The target is an HPr family phosphocarrier protein from Clostridium.

Target sequence: MIQNYVKINNKTGIHAIPATMITKVAREFEARISMFKSTDYCNACVSTDILSMNLVHGDELLLVAEGYDELQAIEEMKKLIESDFGI

Starting binder sequence: GLAYPMKFEDYLEEEDREELKEVFPDEDDEFKAKILMAVIISGDTKKIKKMFNSKLFSTLSDEGKKFLIKFAIKYKGVDLSNS

Computed backbone of the complex, before any changes:
């Protein structure tokens, strides 16, 4: 299992479009991927879980992956989550 | 930067790995416990104290909670007097 901290840089936070992009990327990996913020955690493959966390600009998350491709999963997920999602 | 991916197992003593498997025999509960242990290893005191108030922590068995409190004290010296 591997982990890294990530920060939400997108100014509008994680609404339906970023949440869908996160799930699409997370589903490309074999690794089990989760995110933890303060008092909540979610499955990165489930967009409604992500939305229920109410992630906003400036929030910091612990990104966790466990599987044979866990390193690639963390690197790609961090890149995406810290991006402006191309919007 | 210091934002390196951390391999969780590299920070565990063998005694702690064995106890983790005994306290959390179910794979889903073990995974949840590992998430919380990752917060302990990589987080500061403020993040660790907030984690002990999390819903995820509250769902653990009494033995699971005691394990994580003991782990936090051992690896970080966290004061848990207000847990």
């Amino acid at each position: 299992m591997i982990q890294n901290y990530v920060k939400i840089n997108n100014k509008t936070g994680i609404h339906a479009i970023p949440a869908t992009m996160i799930t699409k990327v997370a589903r490309e990996f074999e690794a089990r991927i989760s995110m933890f913020k303060s008092t909540d955690y979610c499955n990165a493959c489930v967009s409604t879980d992500i939305l229920s966390m109410n992630l906003v600009h400036g929030d910091e998350l612990l990104l966790v992956a466990e599987g044979y491709d866990e390193l690639q999963a963390i690197e790609e997920m961090k890149k995406l989550i810290e991006s402006d999602f191309g919007i | 930067g210091l934002a390196y991916p951390m391999k969780f197992e590299d920070y565990l003593e063998e005694e702690d790995r064995e106890e983790l498997k005994e306290v959390f025999p179910d794979e889903d509960d073990e995974f949840k416990a590992k998430i919380l242990m990752a917060v302990i290893i990589s987080g500061d005191t403020k993040k660790i104290k907030k984690m002990f108030n999390s819903k995820l922590f509250s769902t653990l068995s009494d033995e699971g909670k005691k394990f994580l409190i003991k782990f936090a004290i051992k690896y970080k010296g966290v004061d848990l007097s207000n847990s």

All structures and binding effects described here are computed predictions, not experimental findings.

## Mutant 1

Problem: Is the binder predicted to improve on the starting design if we change phenylalanine 31 to leucine, isoleucine 35 to phenylalanine and serine 42 to lysine?

Solution: No, it is predicted to take a large step backward, and no reliable complex emerges. Originally, Phe31 lies against the target's Met1, Arg32, Ser34, Val64 and Glu66, Ile35 meets the target's Phe36, and Ser42 hydrogen-bonds to its Tyr5. All three replacements disturb contact sites, so none can be blamed alone.

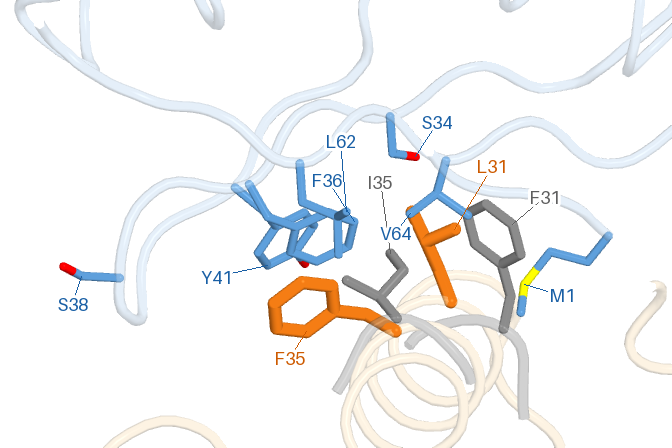
Binder replacements at 31 and 35 near the target's Met1, Phe36 and Val64, with old side chains gray, new ones orange and target residues blue. Throughout, dashed lines are the polar contacts of just the one model drawn; the text goes by what most predictions agree on, which may be fewer bonds.

## Mutant 2

Problem: Would one predict weaker binding after changing glutamate 27 to aspartate?

Solution: No, comparable binding is predicted. Both acids, in the binder's second helix, only graze the target's Arg32, so shortening the side chain probably costs little. Elsewhere, the binder's Lys7 gains a salt bridge to the target's Glu70. The starting design stays.

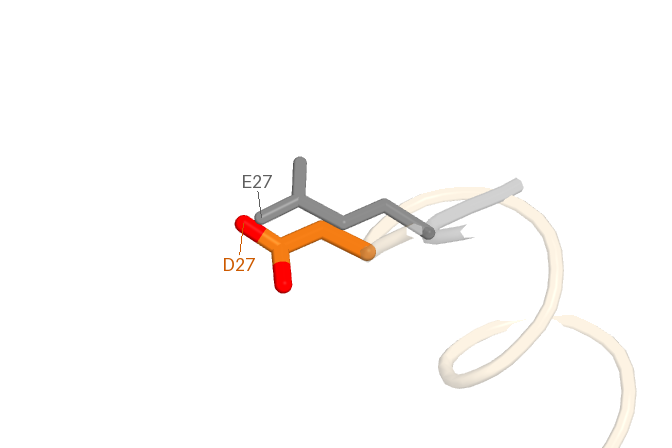
Binder glutamate 27 to aspartate, with no target residue near enough to draw.

## Mutant 3

Problem: Does changing methionine 51 to tyrosine enhance predicted binding?

Solution: No, it greatly reduces predicted binding, leaving no dependable pose. Met51, in the binder's third helix, rests against the target's Phe36. A rigid, bulky ring may not fit where the flexible methionine does.

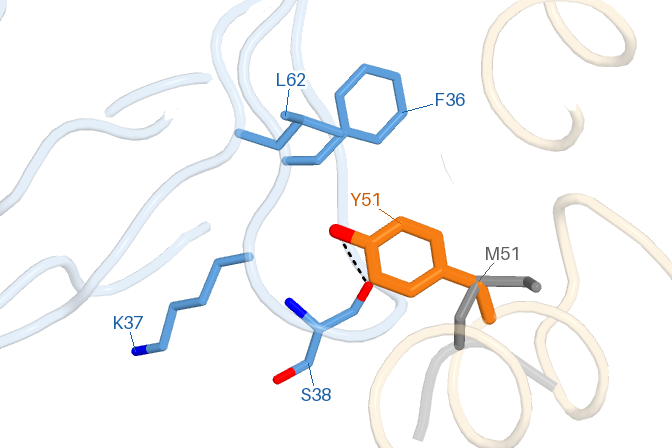
Binder methionine 51 to tyrosine, near the target's Phe36, Lys37 and Ser38.

## Mutant 4

Problem: Can you tell whether changing lysine 7 to tyrosine improves or worsens predicted binding?

Solution: Neither; the prediction looks neutral. Lys7, in the binder's opening loop, brushes the target's Met1, Ile2 and Glu70. Tyrosine settles against that Ile2, but the added contact brings no clear benefit, and the starting design stays.

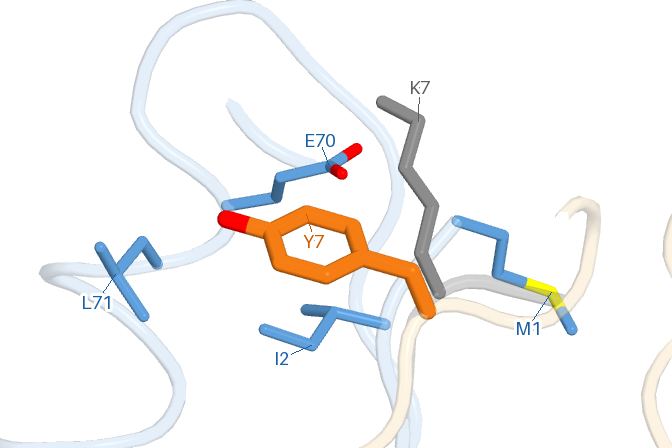
Binder lysine 7 to tyrosine, near the target's Met1, Ile2 and Glu70.

## Mutant 5

Problem: Is a mutant changing alanine 3 to lysine, lysine 34 to valine and glycine 43 to lysine predicted to surpass the best design so far?

Solution: No, it is predicted to fall far behind, with no trustworthy placement on the target. The binder's Ala3 and Gly43 only skim the target's Asn4 and Tyr5, whereas Lys34 touches the target's Met1 and forms a salt bridge with its Glu66. Valine cannot keep that bridge, though the added lysines could also be responsible.

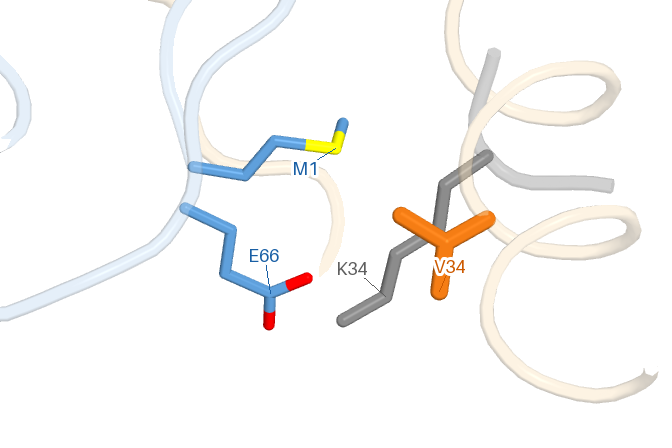
Binder lysine 34 to valine, near the target's Met1 and Glu66.

## Mutant 6

Problem: Is changing leucine 56 to arginine expected to weaken binding?

Solution: No, better binding is expected. Leu56, in the binder's fourth helix, lies against the target's Phe36 and Tyr41. Arginine gives up Phe36 but stays against Tyr41, hydrogen-bonds to its backbone and forms a salt bridge with the target's Asp40. A long side chain with a positive tip seems well suited to an aromatic ring beside an acid. This mutant becomes the best design so far.

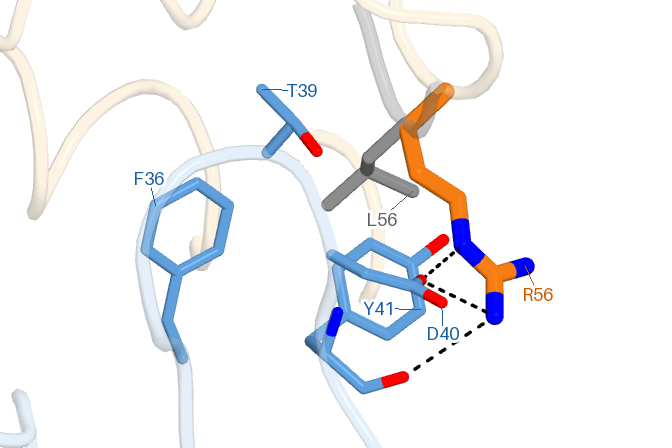
Binder leucine 56 to arginine, near the target's Phe36, Asp40 and Tyr41.

## Mutant 7

Problem: Does the modelled binding strengthen on changing phenylalanine 31 to glutamate?

Solution: No, modelled binding drops sharply, and no convincing complex forms. Phe31, in the binder's second helix, covers the target's Arg32, Ser34 and Glu66. Glutamate might seem a partner for that arginine, but it probably sacrifices the ring's broad contact while bringing a negative charge near Glu66.

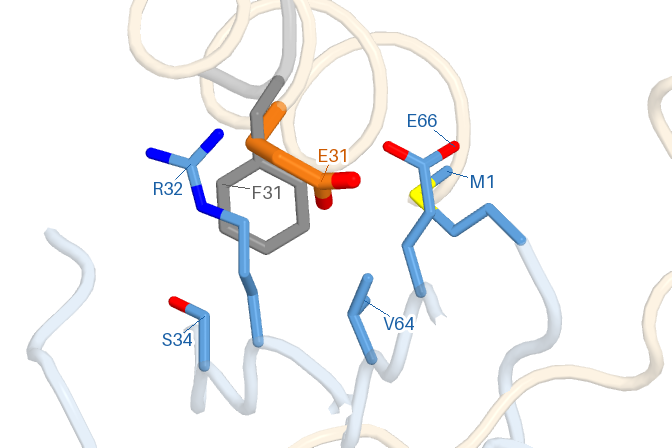
Binder phenylalanine 31 to glutamate, laid onto the earlier design's pose near the target's Arg32, Ser34 and Glu66.

## Mutant 8

Problem: Is changing alanine 38 to valine predicted to help or harm binding?

Solution: It is predicted to harm binding badly, and the binder's position becomes uncertain. Ala38, also in the second helix, sits just within reach of the target's Met1, Gln3, Leu62 and Val64. The space may be tighter than such light contact suggests, and valine branches close to the backbone, which is awkward in a helix.

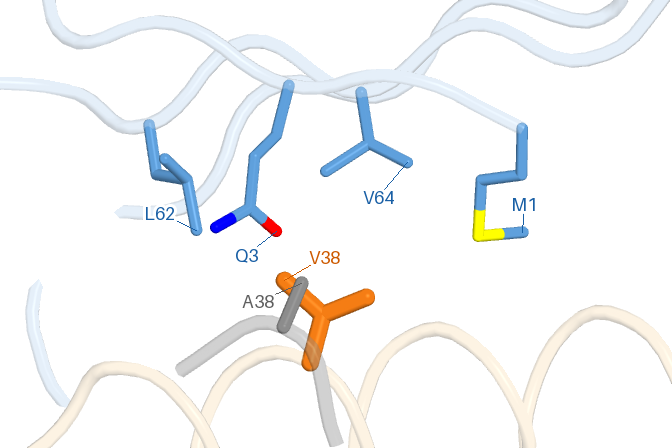
Binder alanine 38 to valine, near the target's Met1, Gln3, Leu62 and Val64.

## Mutant 9

Problem: Would you say that changing glycine 43 to serine is predicted to improve on the best design so far?

Solution: Yes, a large improvement is predicted. Either residue, in a binder loop, only grazes the target's Tyr5. Elsewhere, the binder's Glu27 gains a salt bridge to the target's Arg32, while its Lys47 and Met51 lose contact with the target's Glu60 and Phe36. These contacts do not explain so large a gain, although serine may steady the loop. Ser43 is carried forward alongside Arg56.

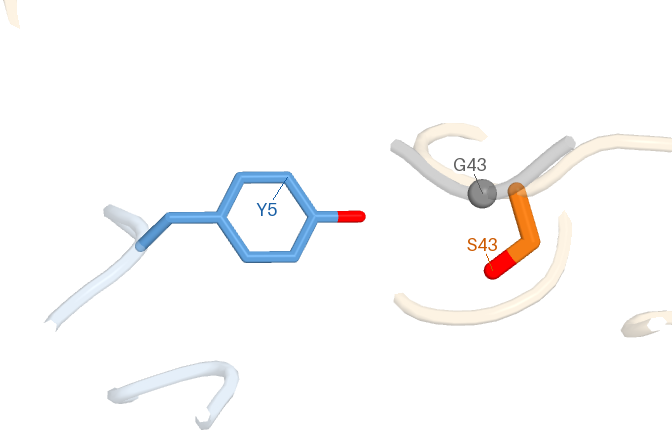
Binder glycine 43 to serine, near the target's Tyr5.

## Mutant 10

Problem: Would one predict poorer binding after changing phenylalanine 8 to tyrosine?

Solution: Yes, weaker binding is predicted. Phe8, in the binder's opening loop, rests on the target's Met1 and shares a backbone hydrogen bond with it. Tyrosine keeps the contact but loses the bond. Its extra hydroxyl may nudge the loop out of alignment, which small contact gains elsewhere apparently do not offset.

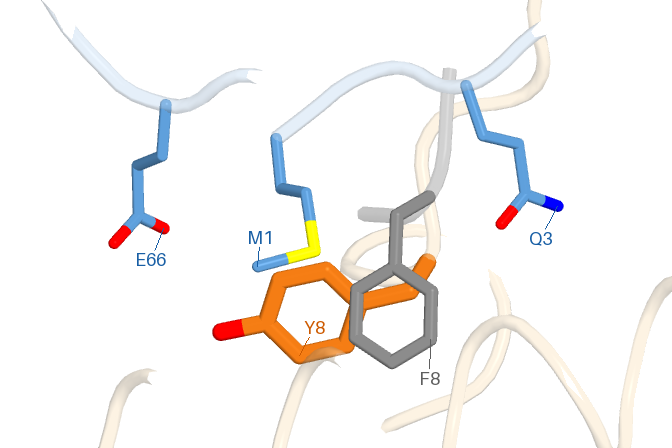
Binder phenylalanine 8 to tyrosine, near the target's Met1, Gln3 and Glu66.

## Mutant 11

Problem: Does changing arginine 56 to alanine enhance the computed binding?

Solution: No, it reduces computed binding greatly. Alanine touches the target's Phe36 and Tyr41 and makes a backbone hydrogen bond with its Thr39. However, arginine's salt bridge to the target's Asp40 and its bond to the Tyr41 backbone disappear, suggesting that the charged tip matters.

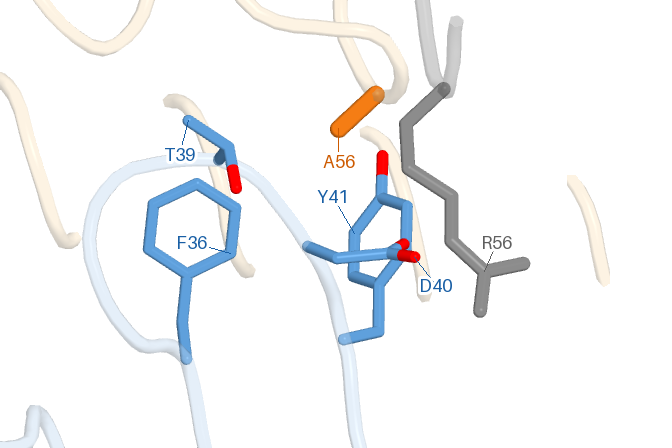
Binder arginine 56 to alanine, near the target's Thr39, Asp40 and Tyr41.

## Mutant 12

Problem: Can you tell whether changing glutamate 27 to aspartate, leucine 36 to isoleucine and serine 54 to threonine improves or worsens predicted binding?

Solution: It worsens predicted binding severely. The binder's Asp27 fails to keep the salt bridge that Glu27 now makes with the target's Arg32, and Ile36 loses leucine's contact with the target's Tyr41. Thr54 touches the target's Thr39 as serine did. Although each replacement is conservative, reach and branching may matter here; their separate effects are unknown.

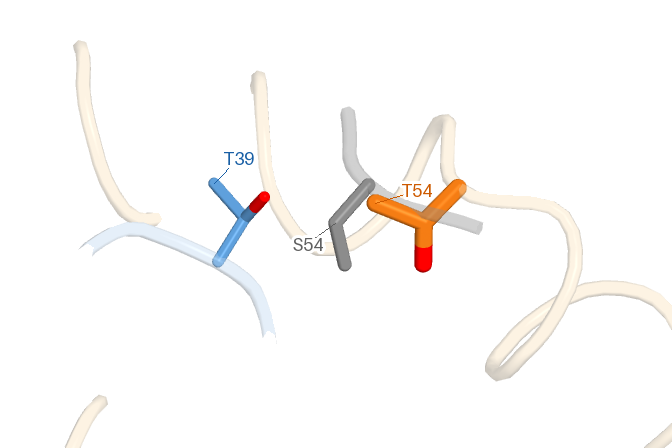
Binder serine 54 to threonine, near the target's Thr39.

## Mutant 13

Problem: With Ser43 now in the binder, is changing phenylalanine 31 to glutamate predicted to be an improvement?

Solution: No, a large setback is again predicted, with no credible pose. Here Phe31 spans the target's Met1, Arg32, Ser34, Val64 and Glu66. The same result in two backgrounds supports the idea that this partly nonpolar patch suits a broad, uncharged side chain.

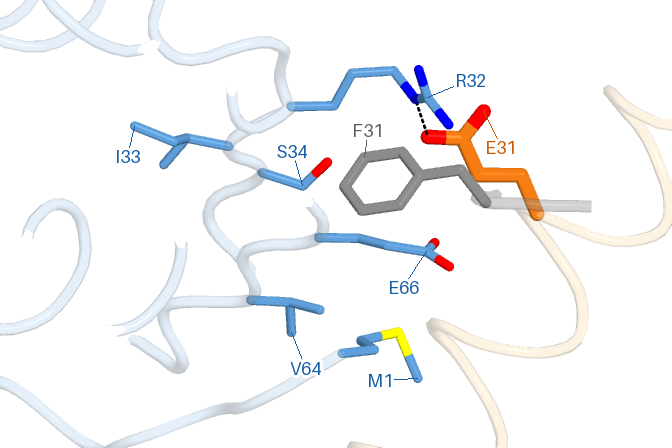
Binder phenylalanine 31 to glutamate, near the target's Met1, Arg32, Val64 and Glu66.

## Mutant 14

Problem: Is the binder expected to hold the target less well after changing arginine 56 to isoleucine?

Solution: Yes, much weaker binding is predicted. Isoleucine still meets the target's Tyr41, but it can neither pair with the target's Asp40 nor hydrogen-bond through its side chain. The binder's Phe31 also loses some contact. As with alanine, nonpolar contact seems a poor substitute for arginine's polar bonds.

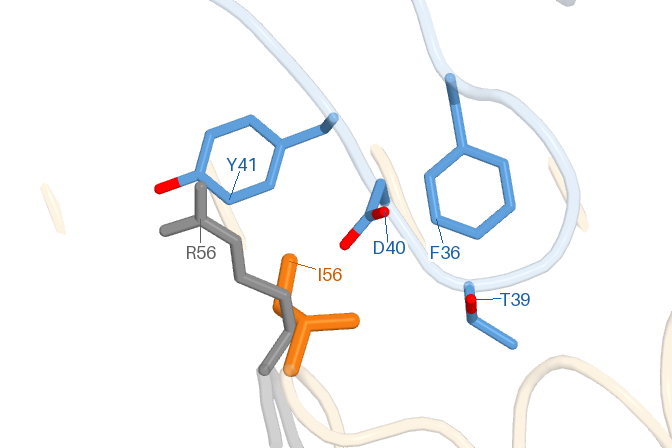
Binder arginine 56 to isoleucine, near the target's Phe36, Asp40 and Tyr41.

## Mutant 15

Problem: Is predicted binding enhanced by changing leucine 2 to phenylalanine, leucine 36 to isoleucine and arginine 56 to asparagine?

Solution: No, predicted binding is greatly reduced. The binder's Phe2 loses leucine's faint touch on the target's Asn4, and Ile36 again leaves the target's Tyr41. Asn56 hydrogen-bonds to the backbone of the target's Thr39 but no longer engages Asp40 or Tyr41. Losing arginine could be enough, judging by the single replacements, though the others may contribute.

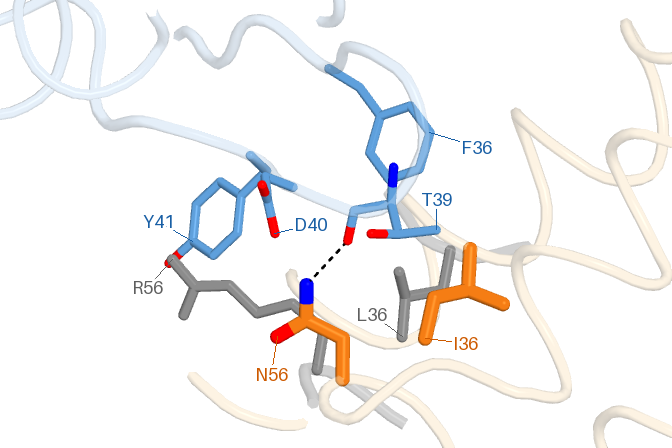
Binder arginine 56 to asparagine and leucine 36 to isoleucine, near the target's Thr39, Asp40 and Tyr41.

## Mutant 16

Problem: Does changing leucine 2 to proline, phenylalanine 8 to methionine and arginine 17 to lysine improve or worsen modelled binding?

Solution: It improves modelled binding. The binder's Met8 preserves both the contact and the backbone hydrogen bond with the target's Met1, while Pro2 and Lys17 make no lasting contact with the target. The binder's Lys34 and Ser42 gain contact with the target's Glu66 and Leu62, although Glu27 loses its salt bridge. The cause of the gain is unclear, and all three replacements are carried forward together.

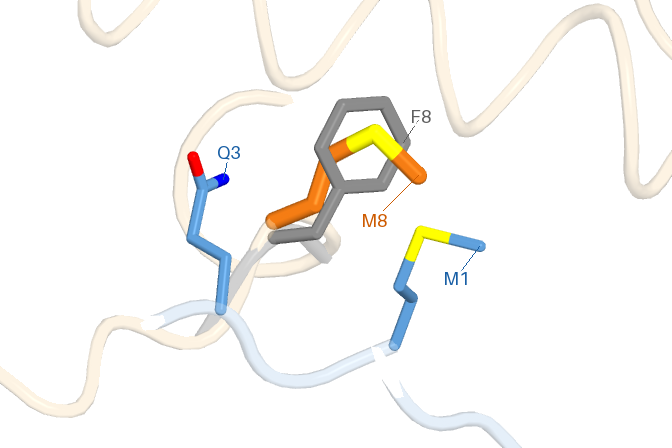
Binder phenylalanine 8 to methionine, near the target's Met1 and Gln3.

## Mutant 17

Problem: Is a mutant changing lysine 34 to arginine, alanine 38 to glutamine and arginine 56 to tyrosine predicted to outdo the best design so far?

Solution: No, it is predicted to do much worse, and no reliable complex emerges. The binder's Arg34 keeps the charge that pairs with the target's Glu66, but in a bulkier form. Gln38 may crowd the space beside the target's Met1 and Val64, and Tyr56 cannot form a salt bridge with its Asp40. Any of these could contribute.

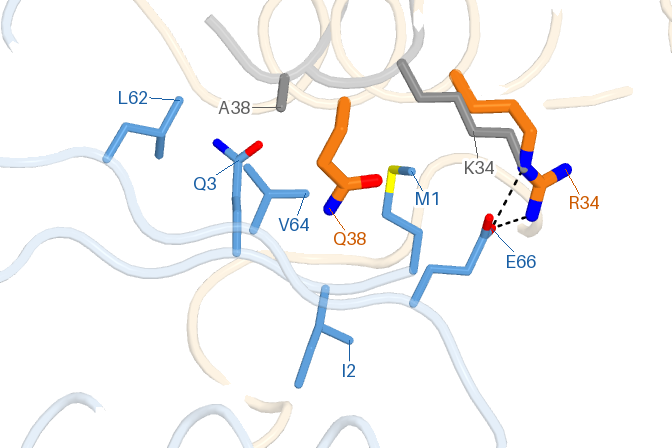
Binder alanine 38 to glutamine and lysine 34 to arginine, near the target's Met1, Val64 and Glu66.

## Mutant 18

Problem: Is weaker binding predicted after changing lysine 7 to arginine, lysine 32 to asparagine and methionine 51 to threonine?

Solution: No, similar binding is predicted. The binder's Arg7 trades contact with the target's Ile2 for a salt bridge with its Glu70. Asn32 still meets the target's Tyr41, and Thr51, like methionine in this design, only skims the target's Phe36. These positions seem to tolerate some variation, but the replacements are not kept.

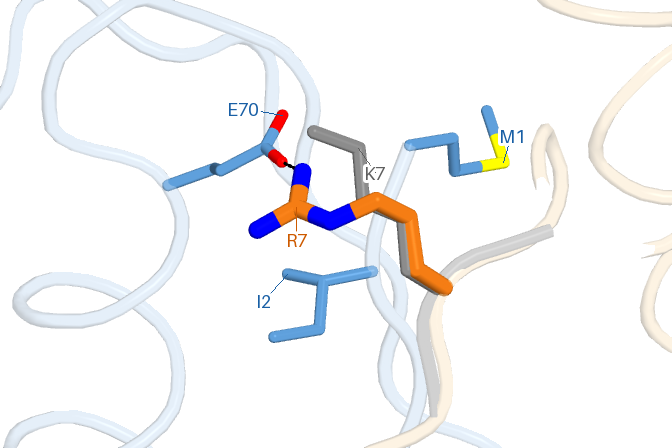
Binder lysine 7 to arginine, near the target's Ile2 and Glu70.

## Mutant 19

Problem: Does changing alanine 38 to leucine enhance predicted binding?

Solution: No, it reduces predicted binding. Leucine presses against the target's Met1, Gln3 and Val64, which alanine only grazes. Meanwhile, the binder's Met6 loses its contact and backbone hydrogen bond with the target's Gln3, and Met8 loses its side-chain contact with Met1. The added bulk appears to displace the opening loop. Leucine is still predicted to be less damaging than valine was in an earlier design, so shape probably matters as well as size.

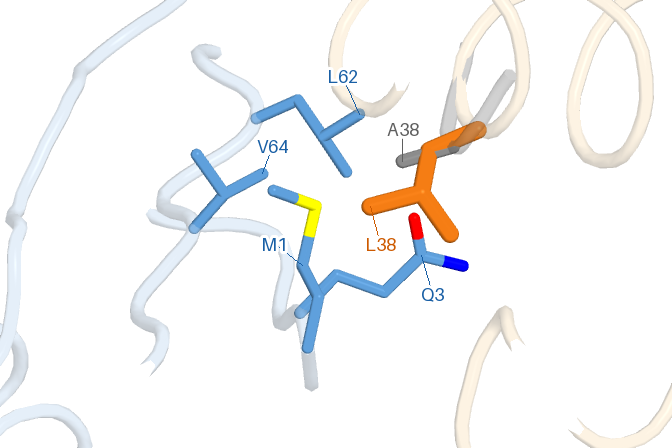
Binder alanine 38 to leucine, near the target's Met1, Gln3 and Val64.

## What the predictions favor

The best design overall is mutant 16, which has a confidently modelled interface and is predicted to bind far better than the starting design. It carries leucine 2 to proline, phenylalanine 8 to methionine, arginine 17 to lysine, glycine 43 to serine and leucine 56 to arginine.

Final binder sequence: GPAYPMKMEDYLEEEDKEELKEVFPDEDDEFKAKILMAVIISSDTKKIKKMFNSKRFSTLSDEGKKFLIKFAIKYKGVDLSNS

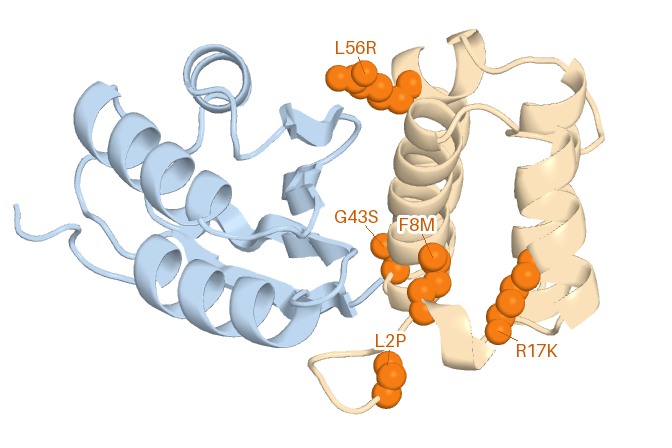
The whole final complex, with the target pale blue, the binder pale orange and side chains that differ from the start as orange spheres.

The predictions favor a binder whose opening loop runs along the target's first residues, with backbone hydrogen bonds from binder positions 6 and 8 to the target's Gln3 and Met1. Position 8 accommodates phenylalanine or methionine better than tyrosine, while position 7 is permissive.

In the binder's second helix, they favor the broad ring of Phe31 over the target's Met1, Arg32, Ser34 and Glu66, and a small alanine at 38. The binder's Lys34 pairs with the target's Glu66, and its nonpolar Ile35, Leu36 and Val39 cover the target's Phe36 and Tyr41, though these positions are never varied alone. The clearest single gains come from serine at binder position 43, for reasons the contacts leave open, and arginine at 56, whose length and charge suit the target's Asp40 and Tyr41.

The models argue against an acid at binder position 31, larger side chains at 38, tyrosine at 51 and short, uncharged residues at 56. They favor added contacts only where the existing backbone bonds and close fit survive.